Designing a nanobody against a Nitrospira anti-sigma factor antagonist

The target was an anti-sigma factor antagonist from Nitrospira, possibly a single domain of it: MLTVEASPDGTTLTFKPVGRFDGKIYQEFQDAYQRSAEPTSHYMVDFGRIDYIDSSGLGMLLKLRERAGGSKTRVHLANCSSEIKKILRIANFHSLFTVA

The starting nanobody, numbered sequentially along its chain, was: QVQLQESGGGLVQPGGSLRLSCAASGLTFDDYSMGWFRQAPGKEREFVAMINWVGGITDYADSVKGRFTISRDNGKNTVYLQMDSLKPEDTAVYYCAASKYVLNGRNLGNFFDSWGQGTQVTVSS

Backbone model:
């Protein structure tokens, strides 16, 4: 299950996956961000319902970053658990993404 | 294969009402967000209304808000558009559309994969 939320001003597209952020969601997540036909200034990935992330999940975030032009300020990772934040820090993702 | 069939269009006078229906098949309807779009002659297709499949959250174009109501009946695999206080500018072909994503917000037409053939609504005195 993947929620796609557009901000009222159209500048932010938020993806809200549920459960595991791994290879099983890969195609659905990639299909979703590739559908952004209009310029989107910012992407947000809401991890509030995510309890697991692996190397495939990290790879999906890197692909989204490439789509957003490779800027740290264009992709926000929100509502990360302490365990998810630990994984992101080990992968040095604080240098690549805005993490909250 | 997902199939969407609109019905309920027709000719109505200004101030009148119509109810559009869209019957869906070839899908697990309960897991789809449903939307209505319209296209007037010589204009681009525009968003009208959407209802998602988690919590039944709805959204509307500003031009129809307060006059149109989207609803769904999961038991009948059908989405509805109740159109009240119709105006000549509501004249268009109305399309039903379906998306596998839980959608929240406007201008998400690119996230709809399946489209009906359309039903004509004409508002004229």

Nothing was measured experimentally; all structures and binding effects were computational predictions.

Swapping N to K at position 104 and F to Y at 112, both in the binder's CDR3, yielded a variant predicted to grip the target far more firmly than the starting design. K104 kept the backbone hydrogen bonds to target V4 and A6 and replaced a hydrogen bond to E5 with a salt bridge. Position 112 only grazed target R35 before and after, so the charge pair was the likelier cause. This variant became the template.

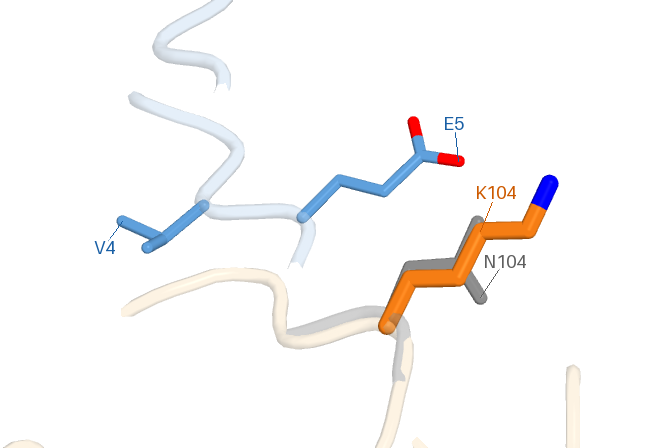
N to K at 104 beside target V4 and E5, with the old side chain gray, the new one orange and target residues blue. Only one of the repeated predictions is pictured each time, with dashes for its possible hydrogen bonds; the text follows the consensus of the predictions, so the two can differ.

Swapping Y to Q at 101, N to W at 110 and D to E at 113 was predicted to strongly disfavor complex formation. In the template, Y101 packed against target L2, V4, A32 and R35, N110 hydrogen-bonded with R35, and D113 formed a salt bridge to it. The variant could not be placed reliably, perhaps because all three contacts with this arginine were disturbed together.

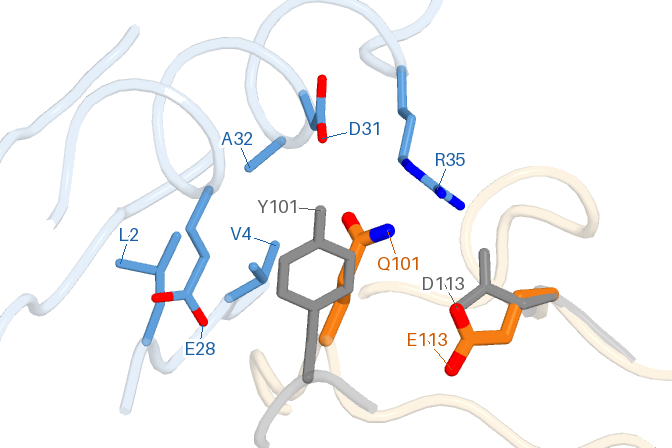
Y to Q at 101 and D to E at 113, overlaid on the template's pose near target V4, A32 and R35.

Judged against the template, Y to R at 101 with N to W at 110 conferred greatly diminished predicted binding. The pose was again uncertain, even with D113 retained. Arginine would bring positive charge beside target R35, and tryptophan might crowd the hydrogen bonds at 110.

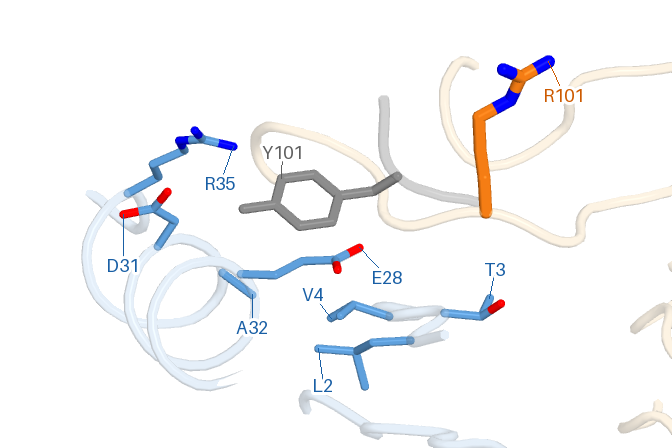
Y to R at 101 near target L2, V4, A32 and R35.

Introduced into CDR2, W to Y at position 53 gave an improved predicted affinity. Tryptophan had packed against target M1, whereas the smaller tyrosine hardly reached it, so the contacts did not explain the gain. The template now carried Y53.

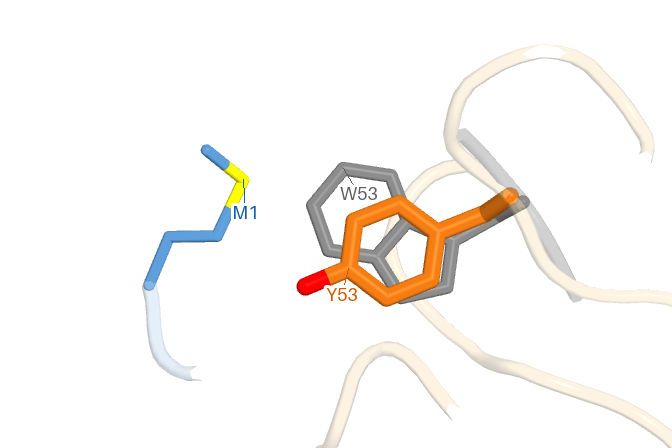
W to Y at 53 beside target M1.

Next came V to E at 102 and F to D at 111, and predicted binding worsened greatly. V102 had packed on target M1 and T3 while pairing its backbone with L2 and V4. F111 had rested against target V4, L13, A32 and R35. No dependable pose emerged, plausibly because carboxylates are costly to bury against nonpolar groups.

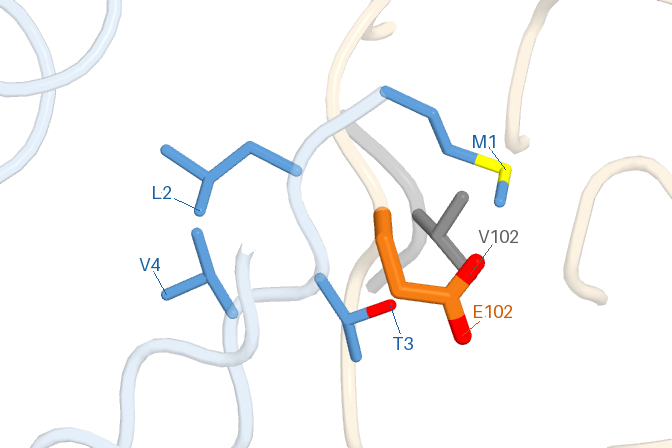
V to E at 102, overlaid on the template's pose beside target M1 through V4.

Once K to Q at 100 and Y to K at 101 were introduced, the modelled interaction weakened sharply. Removing K100 took a like charge away from target R35, but K101 would put one back nearby while giving up the ring's packing. The binding arrangement was unresolved.

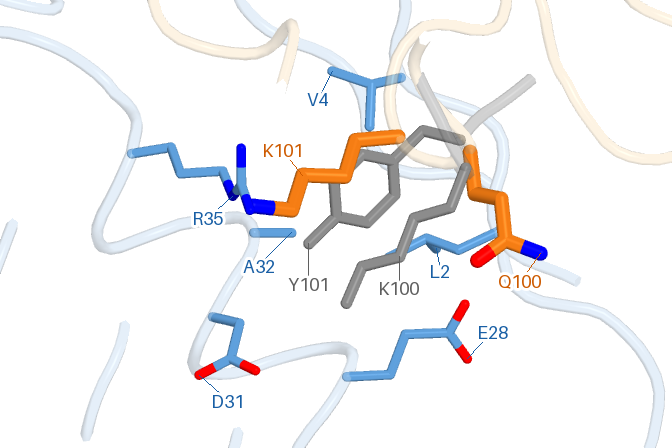
K to Q at 100 and Y to K at 101, overlaid on the template's pose near target V4, A32 and R35.

Swapping Y to N at 101 and V to W at 102 yielded a binder expected to grip far less firmly than the template, with no settled pose. Asparagine was probably too short to span the target's strand at V4 and its helix at A32, and tryptophan may have been too bulky beside M1 and T3.

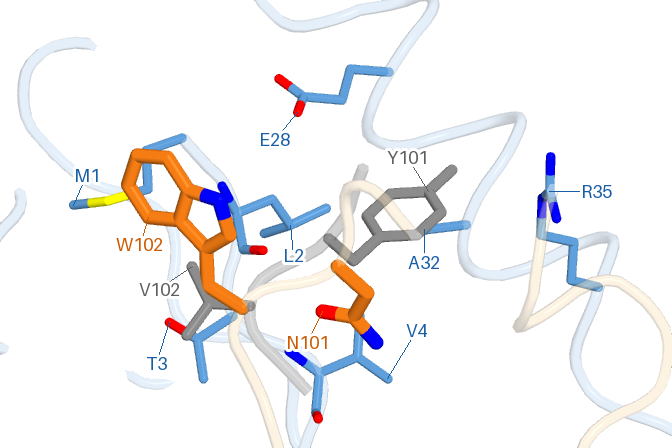
Y to N at 101 and V to W at 102, overlaid on the template's pose near target M1, T3, V4 and A32.

Together, L to D at 103, F to L at 111 and D to L at 113 strongly disfavored the complex in the prediction. L103 had only brushed target V4, but the other swaps removed an aromatic ring from the interface and the salt bridge to R35. Without a reliable pose, their shares of the loss were unclear.

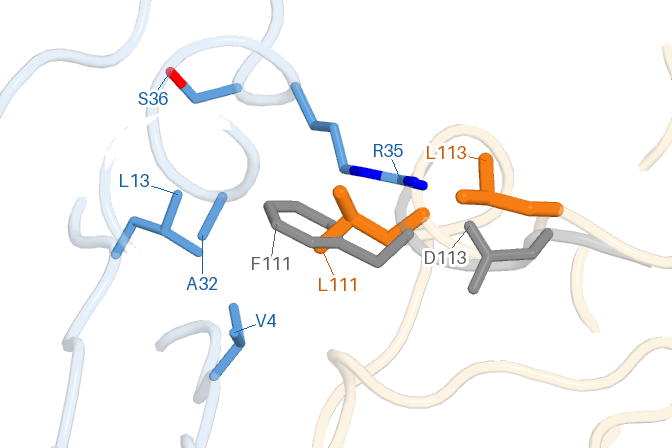
F to L at 111 and D to L at 113, overlaid on the template's pose near target V4, L13 and R35.

Judged against the template, D to S at 113 alone conferred essentially no change in predicted binding. Serine gave up the salt bridge and scarcely touched target R35, and binder Y101 also stopped packing on that arginine. The bridge therefore seemed dispensable, as charge pairs competing with water often are. The template kept D113.

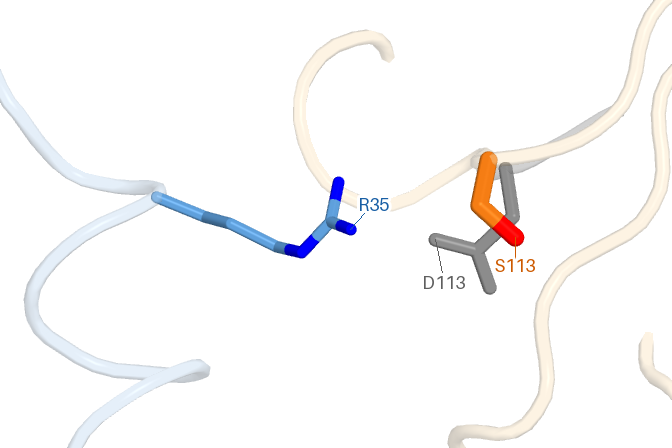
D to S at 113 beside target R35.

Introduced together, K to N at 100, V to M at 102 and L to E at 103 gave a severely compromised predicted affinity and an uncertain pose. Losing the like charge near target R35 was not enough. Valine's branched side chain favors an extended backbone, so replacing it may have loosened the pairing with target L2 and V4, though the acid at 103 could also have interfered.

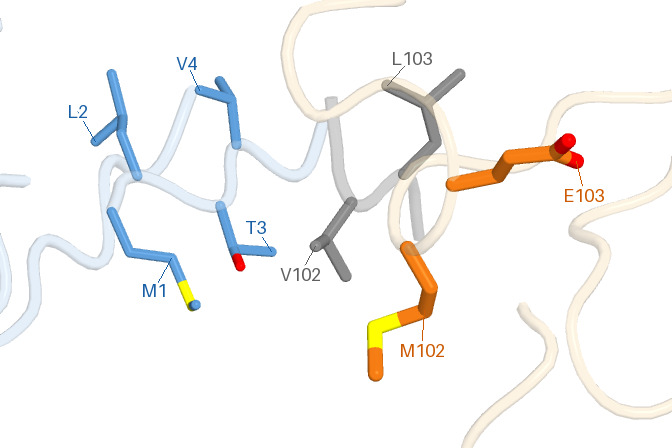
V to M at 102 and L to E at 103 beside target M1 through V4.

The next swaps were I to T at 57, F to Y at 111 and D to S at 113, and predicted binding improved. Y111 no longer packed on target L13 but kept V4, A32 and R35, and added hydrogen bonds to the backbone of A32 and S36. Binder V54 gained packing on target M1, while Y101 traded its R35 contact for packing and a hydrogen bond with E28. Position 57 in CDR2 had no steady contact, and S113 alone had been neutral, so the new hydroxyl was the likeliest contributor, though it was not isolated. All three swaps entered the template.

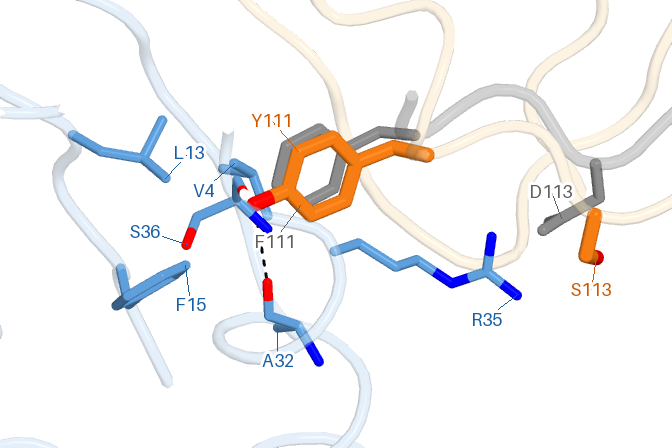
F to Y at 111 and D to S at 113 near target V4, A32, R35 and S36.

Once D to K at binder position 31, K to N at 104 and S to D at 113 were introduced, the modelled interaction weakened. Position 31 in CDR1 stayed without steady contact. D113 regained its salt bridge to target R35, although binder K100 again lay near that like charge. N104 kept the backbone pairing but lost the salt bridge to target E5, probably the costlier change.

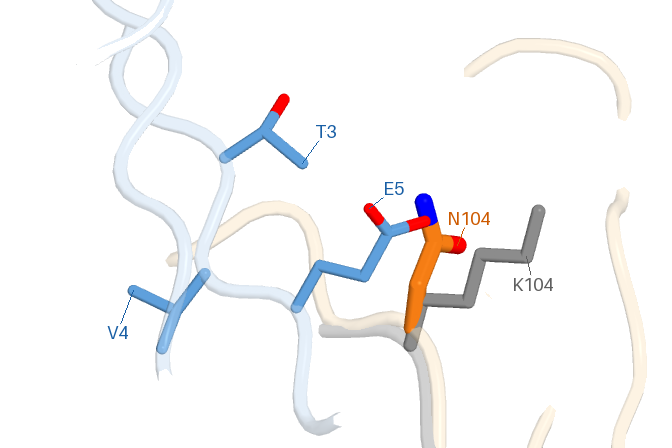
K to N at 104 beside target T3, V4 and E5.

Swapping Y to G at 101, V to I at 102 and S to P at 113 yielded a binder predicted to hold far less firmly than the template, in no clear orientation. Glycine erased a side chain that had packed on target L2, V4, E28 and A32 and hydrogen-bonded to E28, D31 and A32. That loss could have masked any effect of the conservative isoleucine or the rigid proline.

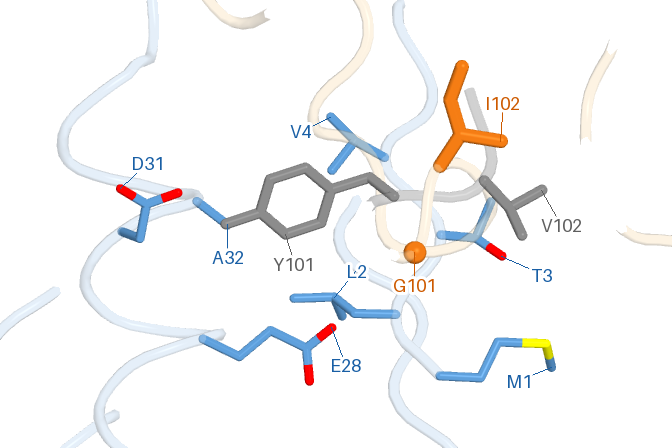
Y to G at 101 and V to I at 102, overlaid on the template's pose near target L2, V4, E28 and A32.

Swapping Y to E at 111 and S to G at 113 was computed to strongly disfavor complex formation. S113 had made little contact, so the missing ring was the likelier problem. Glutamate might in principle pair with target R35, but it could hardly replace the packing on V4 and A32, and no trustworthy pose was found.

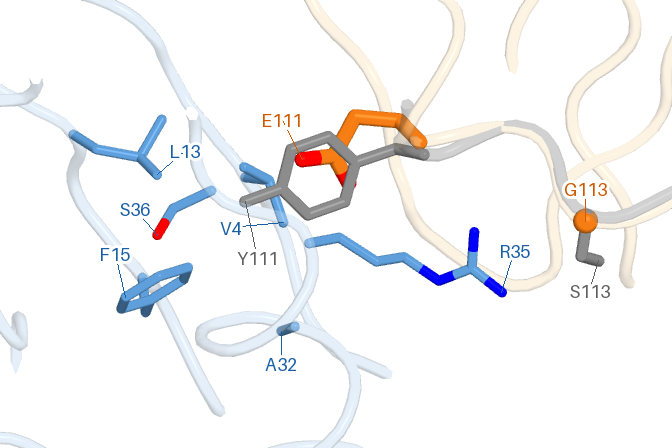
Y to E at 111 and S to G at 113, overlaid on the template's pose near target V4, A32, R35 and S36.

Judged against the template, L to P at 103, G to D at 105 and Y to E at 111 conferred much poorer predicted binding, again without a defined pose. L103 and G105 had only skimmed target V4 and A6, but they flanked the backbone pairing at 104. Proline, or the loss of a flexible glycine, could have distorted that stretch, adding to the loss of the ring at 111.

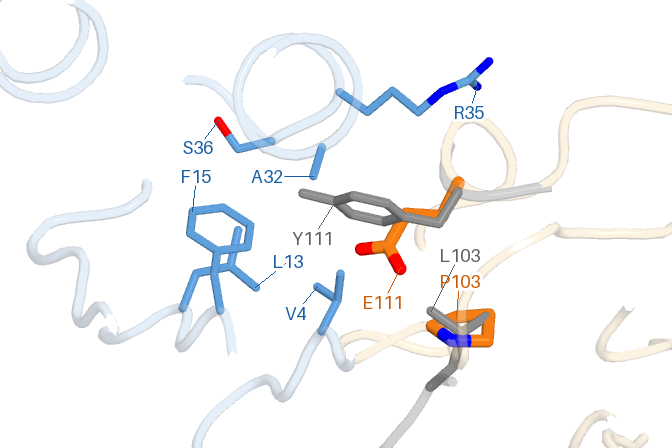
L to P at 103 and Y to E at 111, overlaid on the template's pose near target V4, L13, A32 and R35.

Introduced into the binder, V to F at 102 and N to Q at 110 gave a badly compromised predicted affinity. Both tyrosines at 101 and 111 remained, yet the pose became uncertain. Phenylalanine may have crowded target M1 and T3, or the longer glutamine may have misplaced the hydrogen bonding with R35.

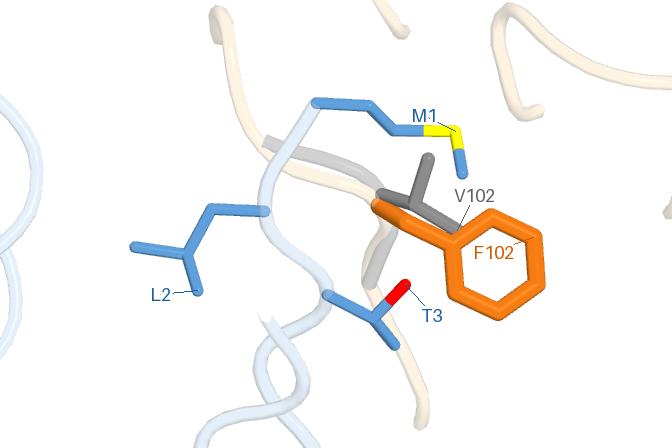
V to F at 102, overlaid on the template's pose beside target M1, L2 and T3.

With V to G at 102 and Y to T at 111, predicted binding worsened markedly, and the binder found no consistent position. Glycine offered no side chain to pack on target M1 and T3. Threonine kept a hydroxyl, but presumably lacked the reach to deliver it to target A32 and S36.

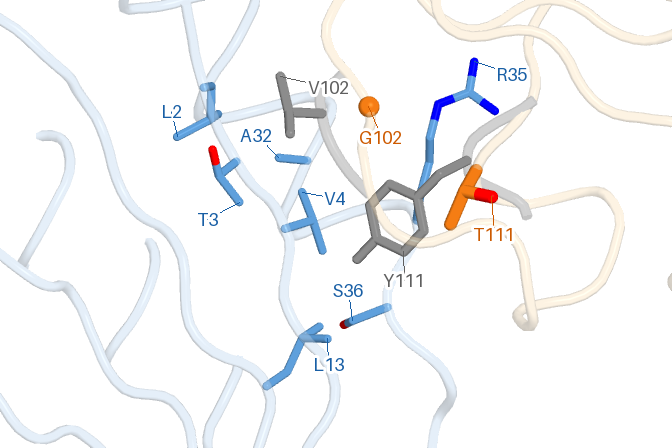
V to G at 102 and Y to T at 111, overlaid on the template's pose near target T3, V4, A32 and S36.

Once D to K at binder position 31, Y to F at 53 and S to D at 113 were introduced, the modelled interaction persisted about unaltered. K31 had no steady contact, F53 packed on target M1, and D113 and K100 formed salt bridges with target R35 and D31, respectively. Binder Y101 lost its packing on target E28 and its hydrogen bond to target D31. Gains and losses apparently balanced, and the template stayed. The earlier variant sharing K31 and D113 had lost ground without K104, which again suggested that this lysine mattered.

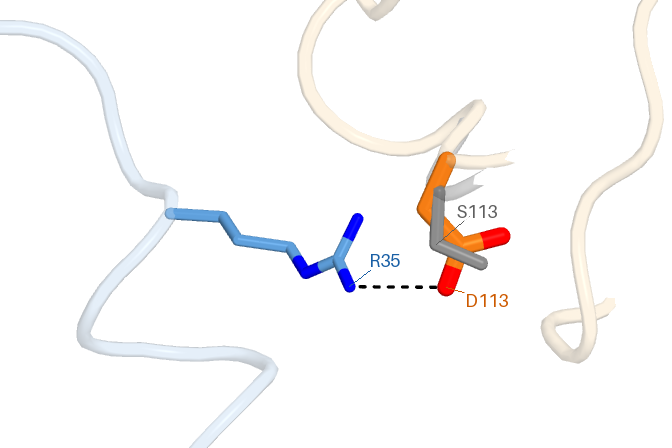
S to D at 113 beside target R35.

The best design overall carried Y53, T57, K104, Y111, Y112 and S113. It was predicted to bind far better than the start, with a confidently modelled interface, and its sequence was: QVQLQESGGGLVQPGGSLRLSCAASGLTFDDYSMGWFRQAPGKEREFVAMINYVGGTTDYADSVKGRFTISRDNGKNTVYLQMDSLKPEDTAVYYCAASKYVLKGRNLGNYYSSWGQGTQVTVSS

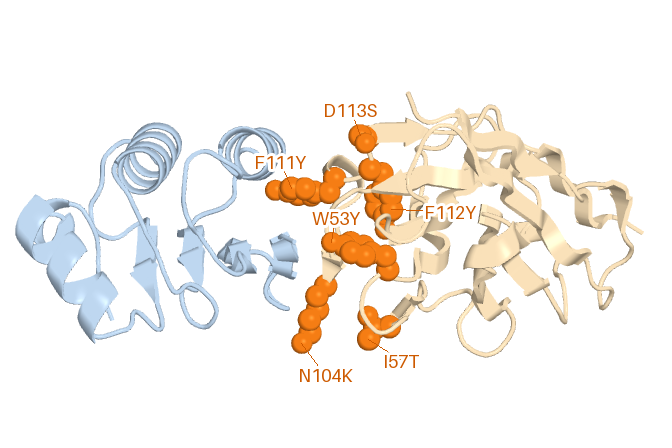
The final complex, with the target pale blue, the binder pale orange and side chains that differ from the start as orange spheres.

The predictions favored a CDR3 that paired its backbone with the target's first strand, through binder positions 102 and 104, and set two rings between that strand and the helix. Tyrosine suited 101, packing on target L2, V4, E28 and A32, and also 111, with hydrogen bonds to the backbone of A32 and S36. They favored compact valine at 102, lysine at 104 opposite target E5, and asparagine at 110 beside R35, with L108 on A6 and V54 on M1 completing the interface. Tyrosine was preferred to tryptophan at 53, and 113 did not need an acid.

The changes to avoid were nonaromatic residues at 101 or 111 and replacements of V102 or N110. Every variant carrying one was predicted to bind far worse, though each held several swaps, so these cautions remained inferences.